A phenylalanine on one helix of the penicillinase repressor from Bacillota sits where the helices of a small binder come together around it. That repressor is our target, and the binder, 79 residues long, stretches from this ring across a largely hydrophobic surface with charged edges. Every structure here is computed, and every verdict on binding comes from a prediction about the interface, with nothing measured.

Here is the target: MVKRLPDSELEIMMAIWSCEQPVTRMQIEEKLDREPKISATTVLSFLSRLEEKGFVTVTKEGKTNVYRARISKKEYLGEESKSILSRMYGSSLKNFVTAFYDGKQVSRDEIQELQDFLDTFKK

And here is the starting binder: HTLEAFFRRNGLTEDEIRELFSYMGTIEDSEAKLDALHSAPEPADQDEVERLIDRGMAANEAAMRAQRRILARLARERQ

This is the structural model for those sequences.
């Protein structure tokens, strides 16, 4: 039985599935193209949670942890495909729109209307 | 479209707006096709499910790159 992942953890899994496995944390970070950039400590925390949930396995090669997906992309998407795209796009769109609020005069009505629209992409 | 008007007011060019909406359309089309597969009486073809997710996620990545490009341009123009 495959559990639905929070969006942050799913983003990590998408990075792992797109790489030739096994992968290091640094390779995962390189694949993540996120602003603001996720810290190494945060990535390690997500990887720990994924291991606990049975999504990845961790082994050592020398002094370095390497990660493999235990749950395949095909297996996961067969259970969770319906909402993935709208959630991921909604998050990126929200971040973009939010950049305009910082340092700009945006009317209260416009803010509310945009918030209502953006909420159609969130759970 | 409220989002389109917001973009125009905040300095996006017509080409930039068209580009972002093109990516949005790809994501929405992929999602609609996934919904259709899940609504059909037959089990969904998992290879097609994966292809549709990959298509939608690639469009999202392209949108994010365009978004970063647009923000960089706007920041330069304010100097």
């Amino acid at each position: 039985m495959v559990k639905r992942l929070p969006d942050s953890e799913l983003e990590i899994m998408m990075a792992i599935w797109s790489c030739e496995q096994p992968v290091t944390r640094m390779q995962i970070e390189e694949k993540l193209d996120r602003e603001p950039k996720i810290s190494a400590t945060t990535v390690l925390s997500f990887l720990s949670r994924l291991e606990e949930k049975g999504f990845v396995t961790v082994t050592k090669e020398g002094k370095t942890n390497v990660y493999r997906a235990r749950i395949s992309k095909k297996e996961y998407l067969g259970e969770e495909s319906k909402s993935i795209l709208s959630r991921m796009y909604g998050s990126s769109l929200k971040n973009f729109v939010t950049a305009f609020y910082d340092g700009k005069q945006v009317s209260r009505d416009e803010i509310q209307e945009l918030q209502d629209f953006l909420d159609t992409f969130k759970k | 479209h409220t989002l389109e008007a917001f973009f125009r007011r905040n300095g996006l060019t017509e080409d930039e707006i068209r580009e972002l909406f093109s990516y949005m359309g790809t994501i929405e089309d992929s999602e609609a096709k996934l919904d259709a597969l899940h609504s059909a009486p037959e089990p969904a073809d998992q290879d097609e499910v994966e292809r549709l997710i990959d298509r939608g996620m690639a469009a999202n990545e392209a949108a994010m790159r365009a978004q970063r490009r647009i923000l960089a341009r706007l920041a330069r123009e304010r100097q």

That phenylalanine is the target's F96. All edits are to the binder, and we compare each variant with the baseline, the best design so far. Edits carry forward only when a variant becomes the baseline.

We begin with F to D at position 7 and Q to M at position 46. The pair is predicted to be strongly deleterious. In the baseline, binder F7 lies against target F96, and binder Q46 against target K74. The variant cannot be placed reliably, so its contacts are unknown. Putting a carboxylate beside an aromatic ring is a plausible cost, though we cannot separate the edits.

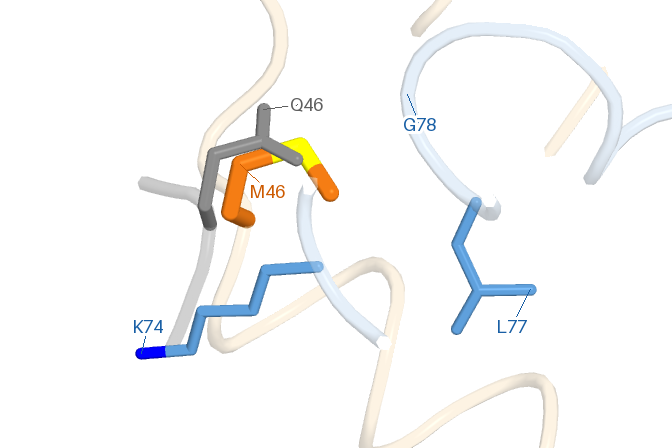
Q to M at position 46 near target K74, L77 and G78, with the old side chain gray, the new one orange and the target's residues blue. In every panel, a dashed line is a polar contact in that particular model; a bond that most other predictions lack is treated as absent in the text.

Next come F to H at position 6 and E to L at position 50. This variant ranks lower. Binder F6 normally nestles among target V97, F100, Y101, E110 and L114, while binder E50 meets target K73. We have no trustworthy geometry for the variant, but histidine may be too polar for that mostly greasy patch.

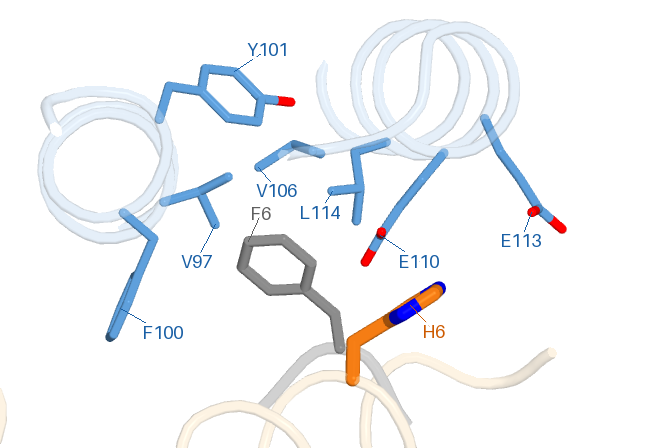
F to H at position 6, overlaid on the baseline's pose, with target V97, F100, Y101 and L114.

With F to E at position 6 and N to S at position 10, the design is less likely to bind, by the model. Besides removing the same ring, it shortens binder N10, which touched target F100 and hydrogen-bonded to K104. The new arrangement is uncertain; a charge among hydrophobic residues and a shorter reach could both contribute.

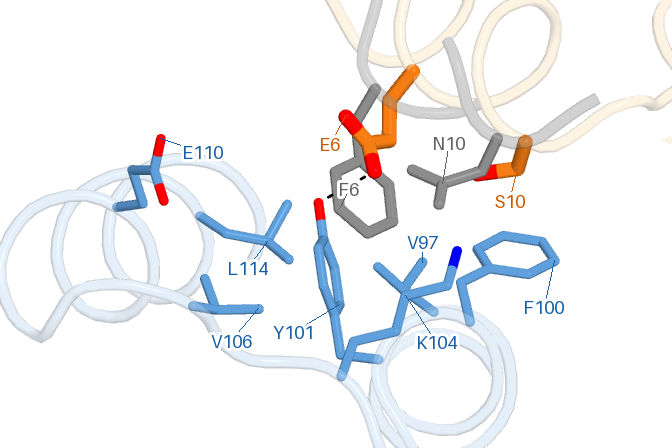
F to E at position 6 and N to S at position 10, with target V97, F100, K104 and L114.

Now take T to I at position 2 and I to F at position 53. Together they are predicted to be beneficial. On the first helix, the threonine touched only target E113, whereas isoleucine also reaches L114 and F117. On the third, phenylalanine keeps target L77, S81 and L85 and adds M14 and I84. Either edit could help by covering more hydrophobic surface, and both enter the baseline.

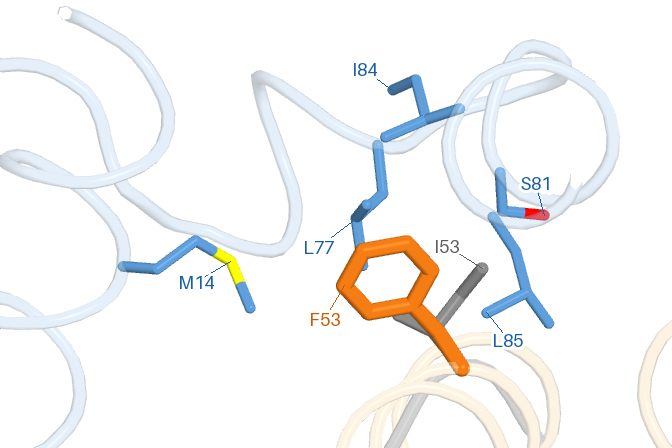
I to F at position 53, among target M14, L77, S81, I84 and L85.

F to L at position 6, with E to D at position 50, is expected to reduce affinity. Leucine holds on to target V97, F100 and L114 but lets go of V106 and E110. Aspartate touches target K74 alone, giving up L77 and the salt bridge to K73. Each edit preserves the general chemistry, which suggests that reach matters at one or both positions.

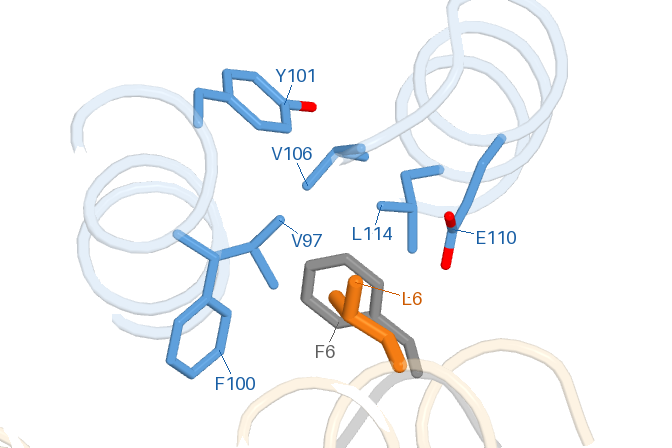
F to L at position 6, with target V97, F100, V106, E110 and L114.

What about F to V at position 7 and I to M at position 27? The prediction is neutral. Valine only grazes target F96, while methionine, on the second helix, meets target L85 and Y89 as isoleucine did. Position 7 seems to tolerate a smaller hydrophobic residue, at least in this pairing. The baseline stays.

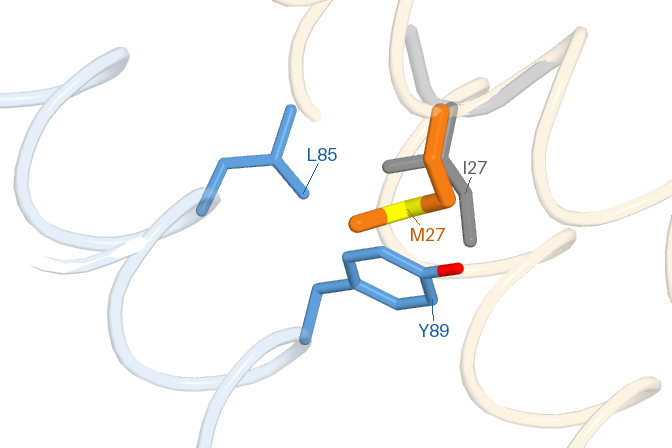
I to M at position 27, beside target L85 and Y89.

The next variant has L to I at position 3 and N to W at position 60, and it ranks lower. Isoleucine keeps target F117 but loses L93. Tryptophan retains target Y89 and the hydrogen bond to S92, adding target E11 and M88, with a hydrogen bond to the latter's backbone. Elsewhere, contacts shift both ways, with binder I2 leaving target L114. Losses along the first helix may outweigh the gains, but the contacts do not settle it.

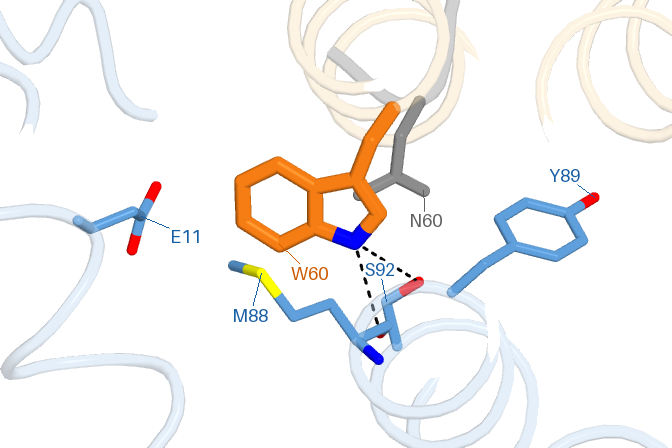
N to W at position 60, with target E11, M88, Y89 and S92.

Consider F to Y at position 53 and M to I at position 57. These are predicted to be deleterious. Tyrosine gains a hydrogen bond to the backbone of target S81 but loses target M14, and isoleucine no longer reaches target L85. Perhaps this patch values close hydrophobic packing above an added polar bond.

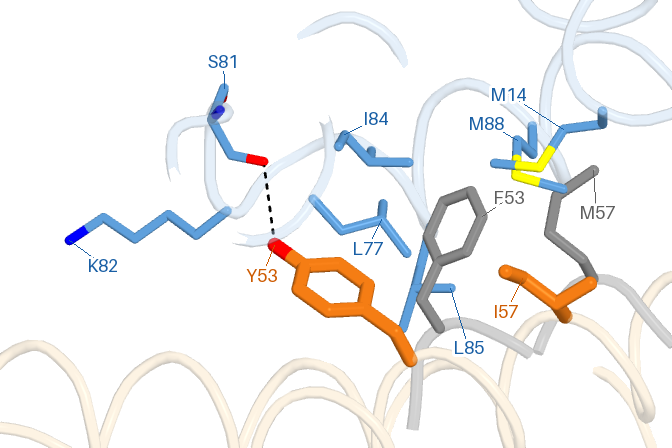
F to Y at position 53 and M to I at position 57, with target M14, S81, L85 and M88.

Then we have A to M at position 63 and L to Q at position 71, a combination expected to enhance affinity. The alanine had no lasting contact, whereas methionine reaches target Y89 and L93. Binder E28 also picks up a hydrogen bond to that tyrosine. Glutamine stays on target F96 but gives up A99 and F100. The new packing plausibly outweighs that loss, although neither edit is tested alone. This becomes the baseline.

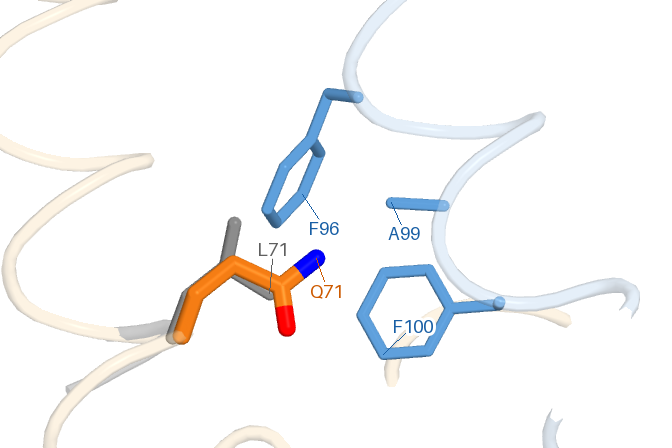
L to Q at position 71, beside target F96, A99 and F100.

F to D at position 53 comes with N to D at position 60, and the variant ranks far lower. Binder F53 had occupied the patch around target M14, L77, I84 and L85, and binder N60 had hydrogen-bonded to target S92. No dependable complex emerges. Burying a charge in place of the ring would be costly, and the other aspartate may add to the problem.

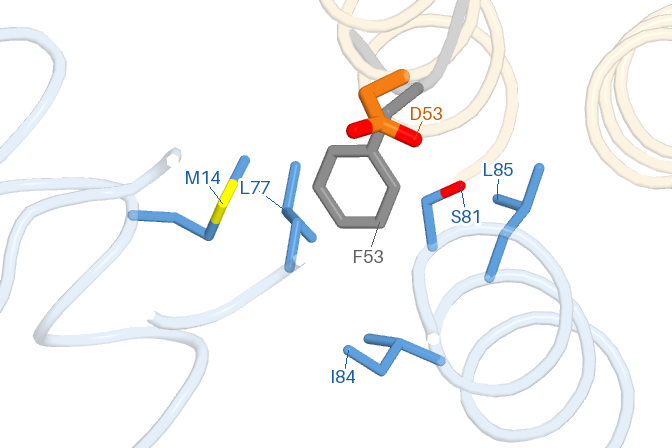
F to D at position 53, overlaid on the baseline's pose, with target M14, L77, I84 and L85.

R to P at position 9 and Q to R at position 46 leave the ranking about where it was. Proline forfeits the salt bridge to target E110, while arginine touches target K74 as glutamine did. Binder D47 and E50 regain salt bridges to target K74 and K73, which may compensate. Neither edit is kept.

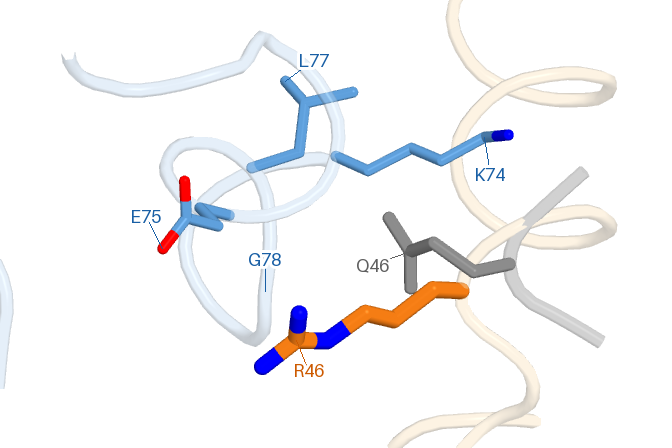
Q to R at position 46, near target K74, E75, L77 and G78.

Let us turn to E to D at position 28 and Q to P at position 46. They are predicted to be neutral. Aspartate loses the hydrogen bond to target Y89, and proline scarcely brushes target K74. The same lysine salt bridges reappear, so the lost contacts are perhaps minor or offset. We keep the baseline.

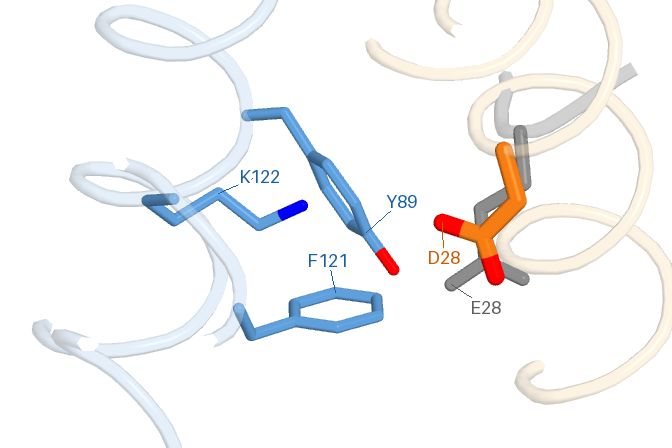
E to D at position 28, with target Y89, F121 and K122.

With M to W at position 57 and Q to D at position 67, the model finds the design more likely to bind. Tryptophan keeps target M14 and M88 and exchanges target L85 for L10, so its broad ring may cover this hydrophobic area better. Aspartate touches target F96, as glutamine did. The lysine salt bridges return, but they did so in neutral variants too. We carry both edits into the baseline without assigning credit to either.

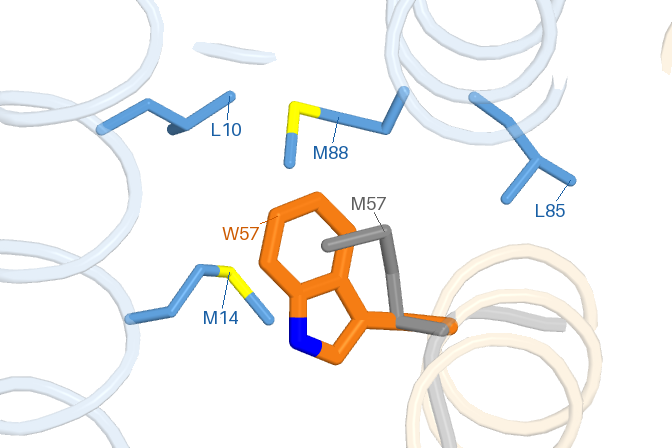
M to W at position 57, among target L10, M14, L85 and M88.

For N to I at position 10 and M to I at position 24, predicted affinity is essentially unchanged. Position 10 still touches target F100, while position 24 keeps target Y89 and loses L93. Binder L12, in the loop, also slips away from target F96 and F100. These losses have no evident net cost, and the baseline stands.

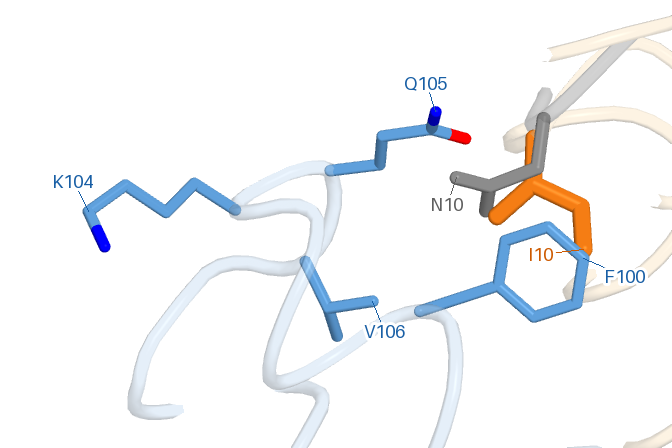
N to I at position 10, near target F100, K104 and V106.

Now for Q to K at position 46 and D to P at position 67. This pair is expected to reduce affinity sharply. Lysine hardly meets target K74, and proline still touches target F96, so the direct contacts explain little. Proline lacks a backbone amide hydrogen and may distort the third helix here. Its tolerance at position 46 could reflect a location nearer that helix's start.

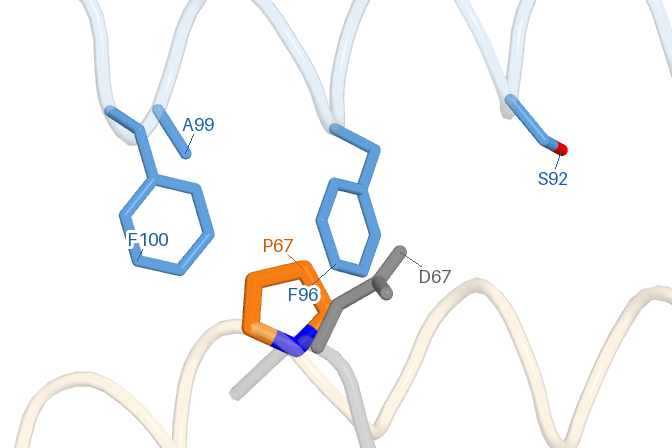
D to P at position 67, with target S92, F96, A99 and F100.

Another variant combines E to L at position 31 with W to M at position 57, and it ranks far lower. Binder E31 had lain against target K82, L85 and S86, hydrogen-bonding to the serine, while the tryptophan covered target L10, M14 and M88. The variant has no reliable placement. Since methionine served at 57 in earlier baselines, suspicion falls on losing the glutamate, though that remains an inference.

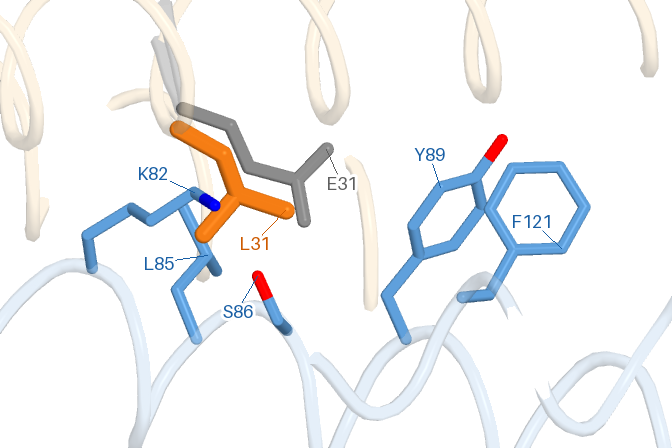
E to L at position 31, overlaid on the baseline's pose, with target K82, L85, S86 and Y89.

L to E at position 34 and M to Y at position 63 are predicted to be strongly deleterious. Glutamate replaces packing against target S81 and K82 with a hydrogen bond to S81, and binder H38 loses its own bond to that serine. Tyrosine keeps target S92 and L93 but loses Y89. A rigid ring may fit poorly where methionine can bend, and the new charge may also cost something.

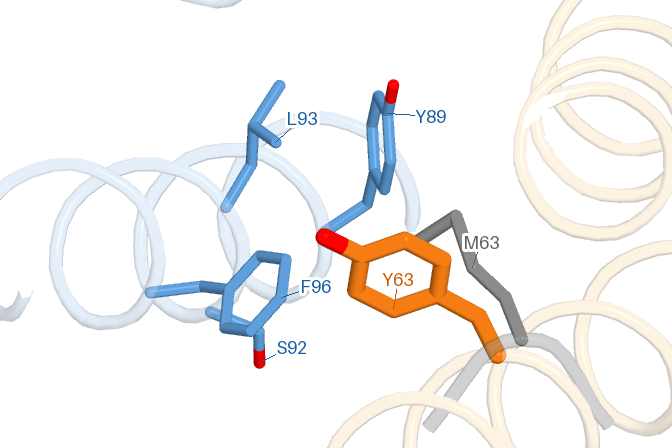
M to Y at position 63, with target Y89, S92, L93 and F96.

The best design overall ranks far higher than the start and carries I2, F53, W57, M63, D67 and Q71. Its interface is predicted with confidence, and this is its sequence: HILEAFFRRNGLTEDEIRELFSYMGTIEDSEAKLDALHSAPEPADQDEVERLFDRGWAANEAMMRADRRIQARLARERQ

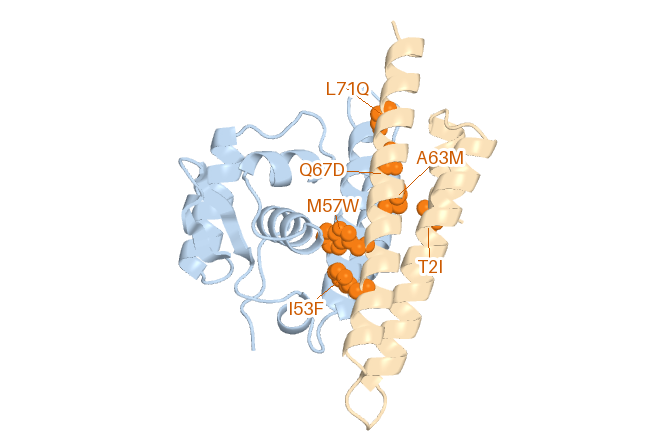
The whole final complex, with the target pale blue, the binder pale orange and side chains that differ from the start as orange spheres.

So what does this target want? Bearing in mind that the edits come in pairs, the predictions favor generous hydrophobic coverage. On the binder's third helix, that means phenylalanine at 53 against target M14, L77, I84 and L85, tryptophan at 57 against target L10, M14 and M88, and flexible methionine at 63 against target Y89 and L93. On the first helix, they favor isoleucine at 2 near target L114 and phenylalanine at 6 against target V97 and F100, with something hydrophobic at 7 beside target F96.

Around that core, they favor keeping binder E31 and N60 for hydrogen bonds to target S86 and S92, and binder L34 for packing. Binder positions 9, 10, 24, 27, 28 and 46 appear more forgiving. The predictions argue against charges in place of the hydrophobic residues at 6, 7, 34 and 53, against tyrosine at 53 or 63, and against proline deep within the third helix.